Interviewer: The target is a DUF5133 domain-containing protein from Streptomyces.

Target sequence: MLMAHPAVLEELLRRYEELRSRYSGGDEGLARSLEDVTYTLCVSTGTRDIAAALVVAREQLRRSVPRGKAPASASVPA

Starting minibinder: NPAVDHLLWAAKTFKRRMEEGPGATLRLSFYAIEAMYADIMENIKLTPGDKKTMEEIKKLIDETRKLVEAAIAAAN

This is the structural model for those sequences.
Amino acid sequence: MLMAHPAVLEELLRRYEELRSRYSGGDEGLARSLEDVTYTLCVSTGTRDIAAALVVAREQLRRSVPRGKAPASASVPA
Amino acid sequence: NPAVDHLLWAAKTFKRRMEEGPGATLRLSFYAIEAMYADIMENIKLTPGDKKTMEEIKKLIDETRKLVEAAIAAAN
């Protein structure tokens, strides 16, 4: 799995969340920026789907913080 | 090879997106593409077909480097 440095992934995730939030408010000027961040996350995580890219990137960052094993997921998604 | 296939997709898509409009975030994907190219060439035993694909990827990288350089100049 070819992935970018954790700091780059962290910044990309931050920008994605910000842009996604503001884009859903109808700001058409953000659509291209959101697409660019989405694409860059996919490239950086070896994925072709934003949902998969987010999972991979978040897991990579979680593993970069070695406090305990996994964060206790009190709810297990089905 | 899935890594070669991914990188071909990434390089083709990068070229299209840069032609549509450069941006600082998009330029980060170019550096990731370059890094993946080097990693594949150093660490993966490629079939002749994959080697041909890597040559195409290299051409795409070389072509789009000019777009990246232009975008950096425009940002200044």

Designer: Every structure and effect here comes from a computed prediction, not a measurement.

Interviewer: The first round pairs Asn1Ser with Ser29Ala. The binder's Asn1 has no stable target contact, while its Ser29, in helix 2, rests against target Tyr39, Thr40 and Val43. Is this variant predicted to bind less well than the start?

Designer: No, better binding is predicted, and this becomes the baseline. Ser1 stays free, and Ala29 touches target Tyr39 and Thr40. Alanine may suit the helix and avoid burying a hydroxyl, though neither mutation is tested alone.

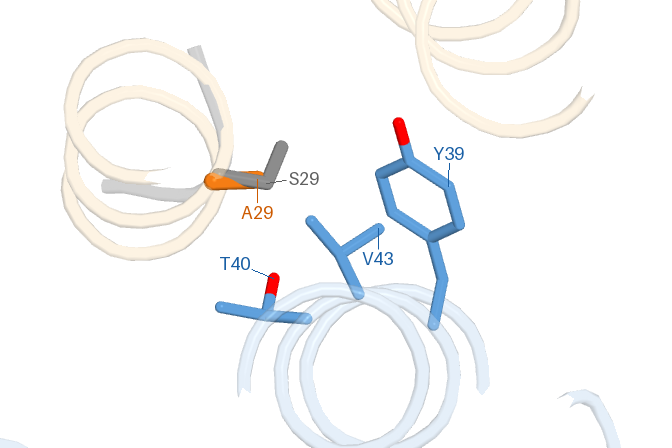
Ser29Ala is shown with the old side chain gray, the new one orange, and target Tyr39, Thr40 and Val43 blue. Here and below, any dashes link polar atoms that lie close in one sampled model; only those that persist from model to model count as bonds in the text.

Interviewer: With Ala29Met at that same spot, against target Tyr39 and Thr40, is the result predicted to be a stronger or weaker binder?

Designer: Much weaker, by prediction, so alanine stays. Methionine also reaches target Val43, but binder Leu26 loses target Asp36, and binder Asp39 loses target Leu2. The longer side chain probably wedges the surfaces apart.

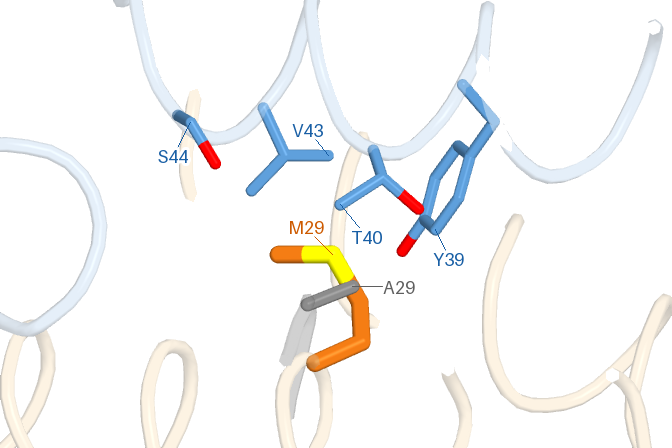
Ala29Met is shown with target Tyr39, Thr40, Val43 and Ser44.

Interviewer: Next come Ala3Ser and Gly21Asn. Binder Ala3, in helix 1, grazes target Leu2, and the binder's loop residue Gly21 makes a backbone hydrogen bond to target Arg32. Does the pair compromise modelled binding?

Designer: No, it roughly matches the baseline in the model and isn't kept. Ser3 has no lasting contact, and Asn21 lies against target Arg32 in place of the hydrogen bond. These peripheral contacts may matter little.

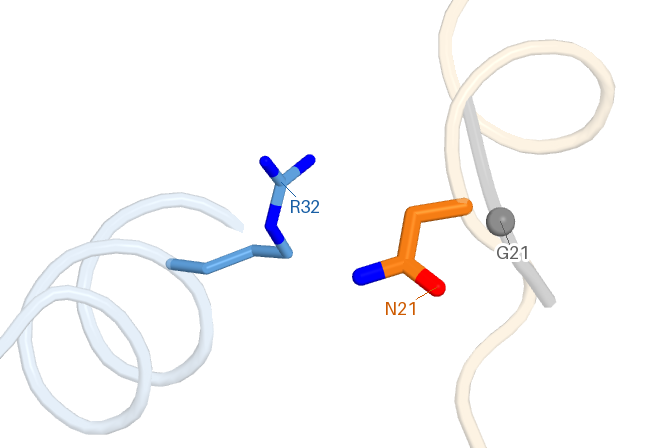
Gly21Asn is shown beside target Arg32.

Interviewer: Binder Phe14, in helix 1, touches target Tyr39 and makes a backbone hydrogen bond to it. Briefly, Phe14Leu and binding?

Designer: A predicted improvement, so it joins the baseline. Leucine keeps both interactions, and binder Thr25 gains contact with target Asp36. A smaller hydrophobic side chain may let the binder settle more closely around the tyrosine.

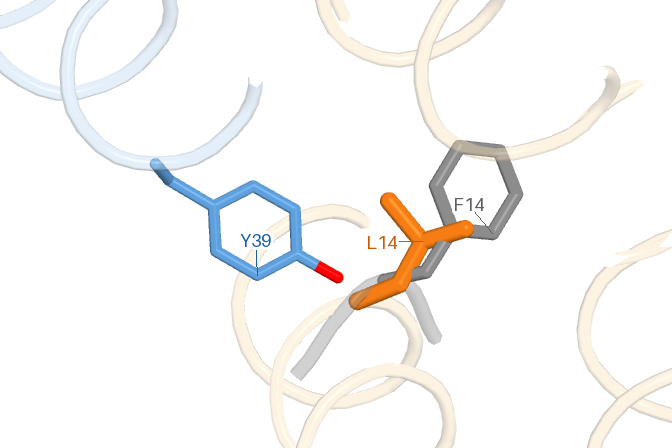
Phe14Leu is shown beside target Tyr39.

Interviewer: Neighbouring binder Thr13 also leans on target Tyr39. What's your best estimate: does Thr13Val strengthen, weaken or preserve predicted binding?

Designer: It preserves it, by this estimate, and threonine stays. Valine is similar in shape and makes the same contact, which suggests the hydroxyl contributes little.

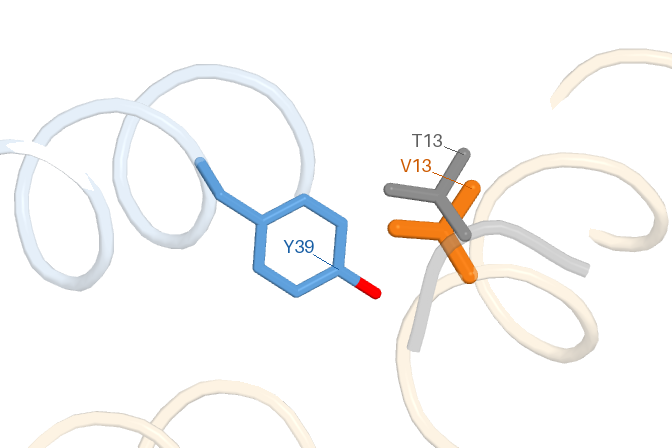
Thr13Val is shown beside target Tyr39.

Interviewer: Binder Thr25, in helix 2, touches target Asp36, Val37 and Thr40, with a backbone hydrogen bond to the last. Would you expect Thr25Tyr to bind less well?

Designer: No, comparable binding is expected, and the baseline stands. Tyrosine keeps the hydrogen bond and target Val37, but trades packing against target Asp36 and Thr40 for Leu12 and Arg15. The gains and losses may cancel.

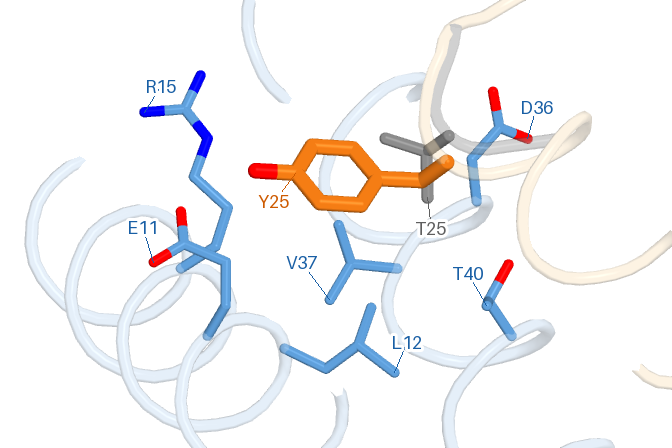
Thr25Tyr is shown with target Leu12, Arg15, Asp36, Val37 and Thr40.

Interviewer: Back to binder Leu14, against target Tyr39. Is Leu14Tyr expected to make a stronger or weaker binder?

Designer: Far weaker in the prediction, so leucine remains. Both interactions with target Tyr39 survive, but binder Thr25 loses target Asp36, and contacts shift around binder His6 and Trp9. Since leucine also beats phenylalanine, a ring may crowd this site, with the added hydroxyl perhaps harder still to accommodate.

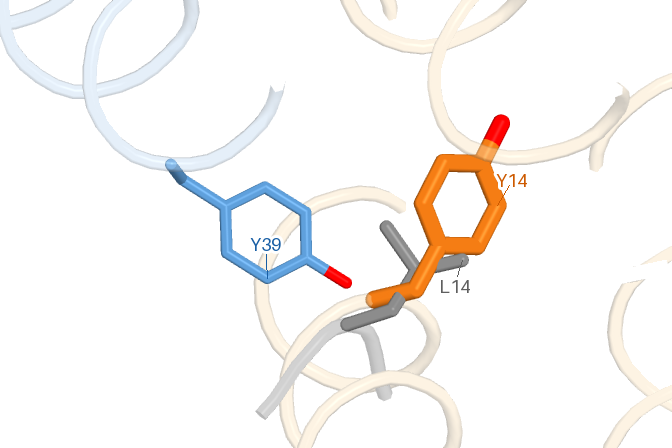
Leu14Tyr is shown beside target Tyr39.

Interviewer: Now Trp9Tyr with Glu20Pro, both in helix 1. Binder Trp9 lies against target Tyr39, Cys42 and Arg48, while binder Glu20 just brushes target Arg32. Do they compromise predicted binding?

Designer: Yes, severely, the model says, and both are dropped. Tyr9 retains only target Arg48, Pro20 meets target Arg32, and binder His6 loses target Thr47. The smaller ring may cover too little surface, and proline may distort the helix end, but this round can't separate the two.

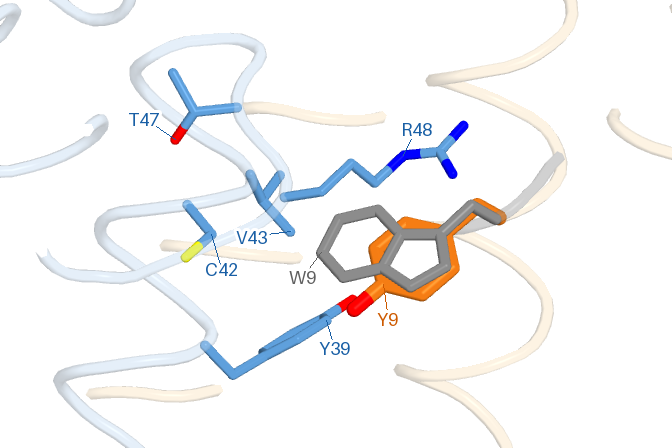
Trp9Tyr is shown with target Tyr39, Cys42, Val43, Thr47 and Arg48.

Interviewer: Binder Arg17, in helix 1, forms salt bridges with target Glu35 and Asp36 and touches target Tyr39. In short, what does Arg17Glu do to binding?

Designer: It impairs predicted binding, so arginine stays. Glutamate loses those contacts and puts a negative charge near target Asp36, probably turning attraction into repulsion.

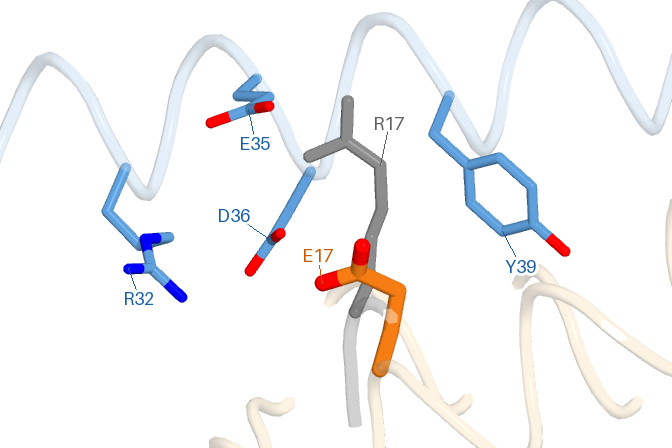
Arg17Glu is shown with target Arg32, Glu35, Asp36 and Tyr39.

Interviewer: Gly23, in the loop between the binder's first two helices, has no consistent target contact. What's your estimate for Gly23Ser?

Designer: It strengthens binding, by this computed estimate, and enters the baseline. Ser23 makes a hydrogen bond to target Asp36. The likely benefit is a small donor within reach of the carboxylate, and serine may also make the loop less floppy.

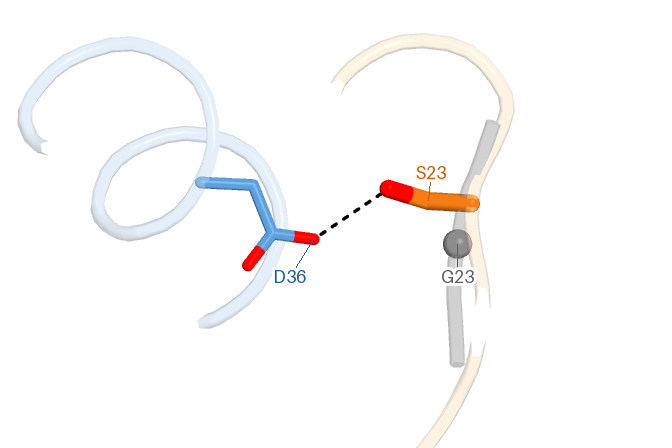
Gly23Ser is shown beside target Asp36.

Interviewer: Take Glu20Ile with Leu26Ile. Binder Glu20 skims target Arg32, and binder Leu26, in helix 2, sits against target Asp36 and Tyr39. Is this variant expected to bind less well?

Designer: Yes, it is predicted to bind much more weakly, and neither mutation is kept. Both isoleucines make much the same contacts as before, while binder Arg17 loses its backbone hydrogen bond to target Arg32 and picks up target Glu35. That hardly explains so large a drop, and either mutation could be responsible.

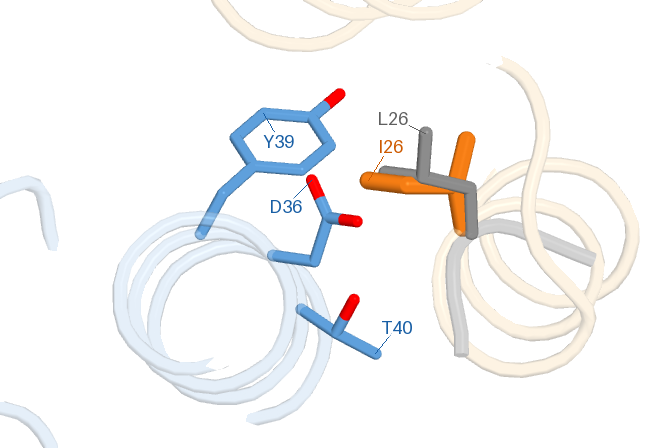
Leu26Ile is shown with target Asp36, Tyr39 and Thr40.

Interviewer: Binder Ile44 sits in a loop without a regular target partner. Is Ile44Met predicted to be stronger or weaker?

Designer: Neither; computed binding is comparable, and the baseline holds. Methionine also stays off the target, probably why little changes, although binder Arg17 gains a salt bridge with target Glu35.

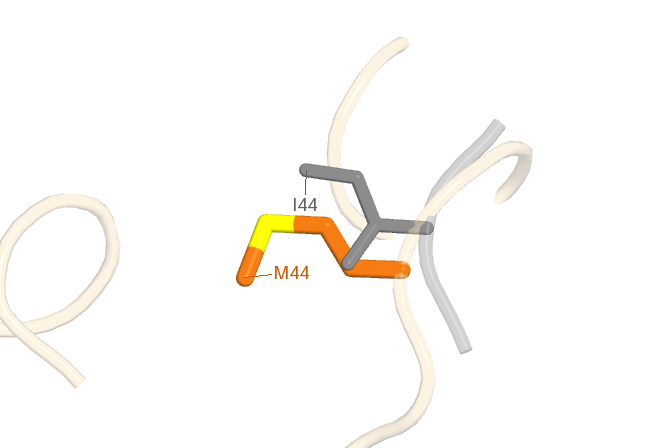
Ile44Met is shown with no target residue near enough to draw.

Interviewer: This round combines Ala10Gly and Leu26Tyr. Binder Ala10, in helix 1, touches target Val43 and makes a backbone hydrogen bond to target Tyr39. Binder Leu26 meets target Asp36 and Tyr39. Is modelled binding compromised?

Designer: Yes, according to the prediction, so both are set aside. Gly10 keeps the hydrogen bond but loses target Val43, Tyr26 finds no stable contact, and binder Ser23 and Thr25 both lose target Asp36. Glycine may loosen the helix and tyrosine may not fit, but their shares are unknown.

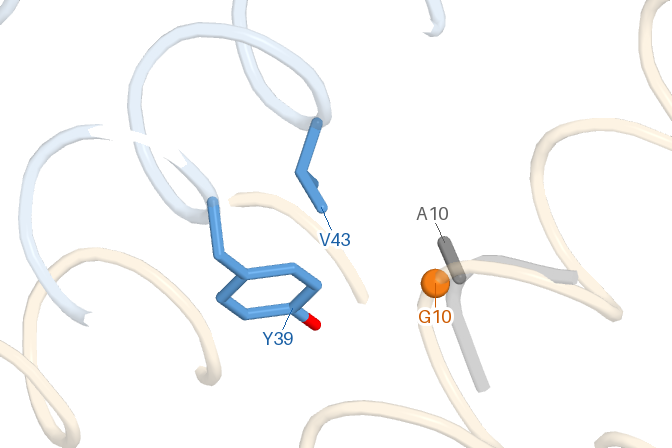
Ala10Gly is shown with target Tyr39 and Val43.

Interviewer: Binder Arg27, in helix 2, doesn't reliably touch the target. Briefly, Arg27Ile and binding?

Designer: No appreciable effect is predicted, and arginine remains. Isoleucine doesn't engage the target either, so the position seems to lie outside the interface. Binder Arg17 again gains a bridge to target Glu35 without evident benefit.

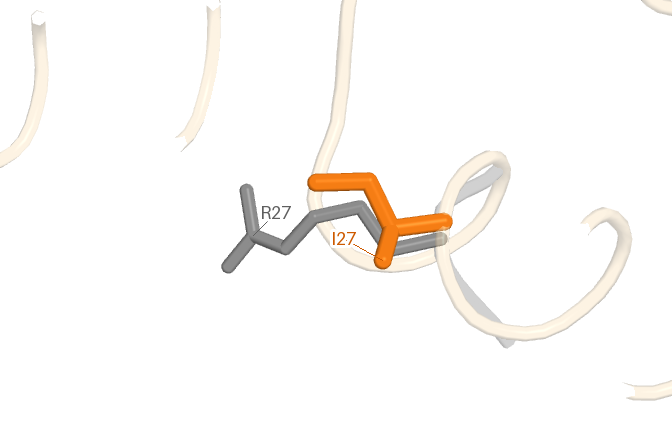
Arg27Ile is shown with no target residue in drawing range.

Interviewer: In the current baseline, binder Trp9 covers target Tyr39, Val43 and Arg48. Would you estimate that Trp9Glu strengthens, weakens or preserves predicted binding?

Designer: It weakens it greatly, by this estimate, so tryptophan stays. Glutamate holds no contact, even with the positively charged target Arg48. Binder Asp5 loses its hydrogen bond to that arginine, and binder His6 loses its packing against target Val43 and Thr47. The large ring appears to anchor this stretch of helix.

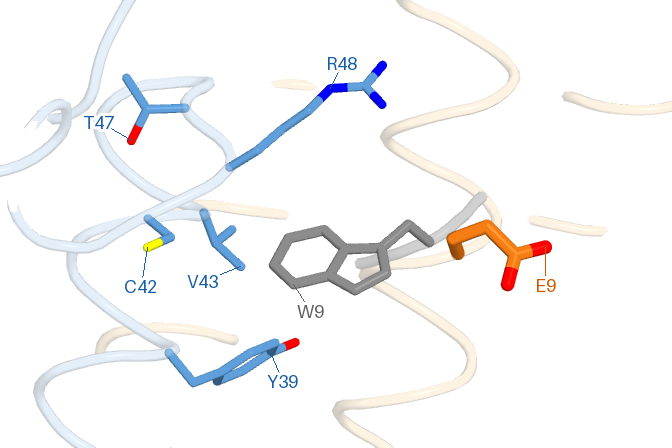
Trp9Glu is shown with target Tyr39, Cys42, Val43, Thr47 and Arg48.

Interviewer: Binder Asp5, early in helix 1, makes that hydrogen bond to target Arg48 through the backbone. Would you expect Asp5Pro to bind less well?

Designer: No, similar binding is expected, and the baseline is unchanged. Proline only grazes target Arg48, while binder Arg17 gains the bridge to target Glu35. The lost bond may be dispensable, and proline is often tolerated in a helix's first turn.

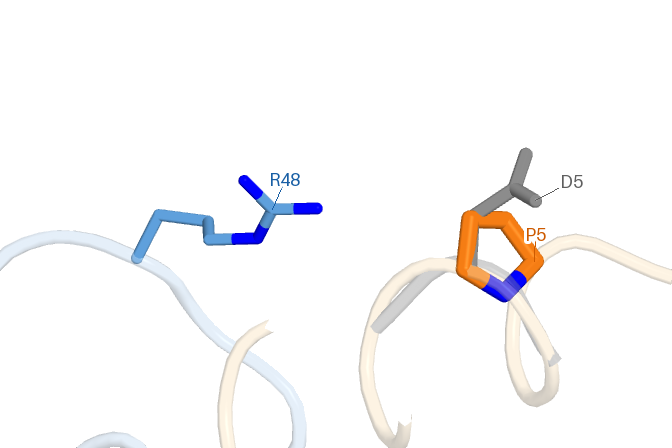
Asp5Pro is shown beside target Arg48.

Interviewer: Thr25Tyr returns, now with Ser23 in the binder. The threonine still touches target Asp36, Val37 and Thr40. Stronger or weaker in the prediction?

Designer: Weaker this time, as modelled, so threonine stays. Tyrosine contacts target Arg15, Asp36 and Val37, hydrogen-bonds to that arginine, and keeps the backbone bond to target Thr40. Those contacts don't explain the decline, but the mutation's effect seems to depend on the neighbouring loop.

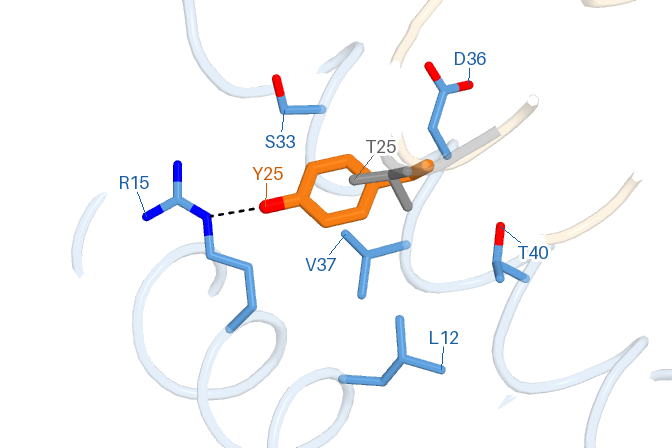
Thr25Tyr is shown with target Leu12, Arg15, Ser33, Asp36, Val37 and Thr40.

Interviewer: Binder Ile33, in helix 2, rests on target Val43. Does Ile33Phe compromise computed binding?

Designer: Yes, the predicted loss is large, and isoleucine is retained. Phenylalanine makes no lasting target contact, and binder Arg17 loses its backbone hydrogen bond to target Arg32. The rigid ring probably can't fit where the branched side chain does, although both are hydrophobic.

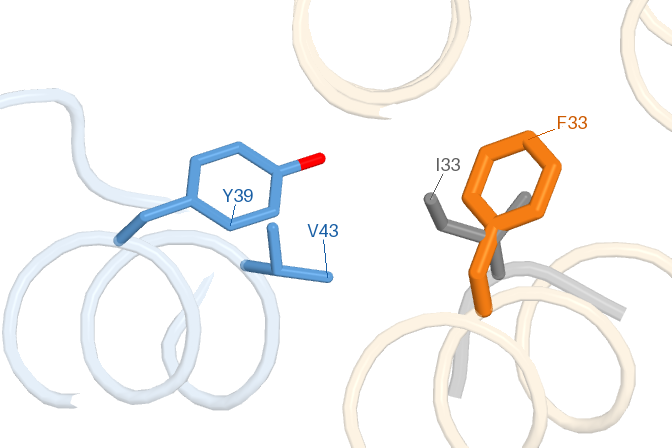
Ile33Phe is shown with target Tyr39 and Val43.

Interviewer: Trp9His replaces the binder's ring over target Tyr39, Val43 and Arg48. In brief, its effect on binding?

Designer: It sharply impairs modelled binding and isn't kept. Histidine has no stable contact, binder Asp5 loses its bond to target Arg48, and binder His6 no longer nestles against target Val43 and Thr47. A small, polar ring apparently can't replace tryptophan's broad surface.

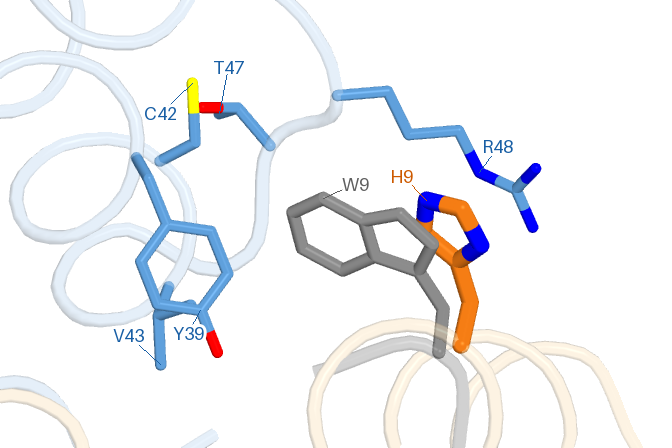
Trp9His is shown with target Tyr39, Cys42, Val43, Thr47 and Arg48.

Interviewer: Which design ranks best overall?

Designer: The one carrying Asn1Ser, Phe14Leu, Gly23Ser and Ser29Ala. It is predicted to bind far better than the start, and its interface is modelled with confidence.

Its sequence: SPAVDHLLWAAKTLKRRMEEGPSATLRLAFYAIEAMYADIMENIKLTPGDKKTMEEIKKLIDETRKLVEAAIAAAN

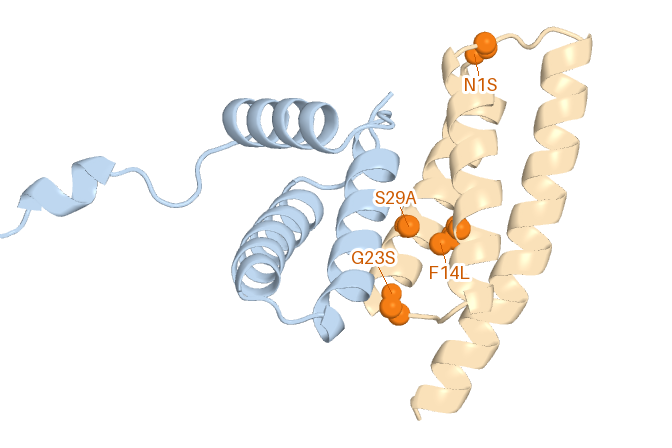
The final complex is shown with the target pale blue, the binder pale orange, and side chains that differ from the start as orange spheres.

Interviewer: So what does this target want from a binder?

Designer: The predictions favor two helices fitted closely around target Tyr39 and Val43. On the binder, they favor tryptophan at position 9, leucine at 14, a small residue such as alanine at 29, and isoleucine at 33. Binder His6, Ala10, Thr13, Leu26 and Met36 complete that surface, though the case for keeping Ala10 and Leu26 rests on paired mutations, and His6 and Met36 are never varied. Around target Asp36, they favor a positive charge at binder position 17, a small hydrogen-bond donor at 23, and threonine over tyrosine at 25 once that donor is present.

They disfavor shrinking binder Trp9, making position 17 acidic, or adding bulk at 14, 29 or 33. Mutations away from the interface change little, and within it the predictions favor a side chain that fits its space over one that simply reaches more of the target.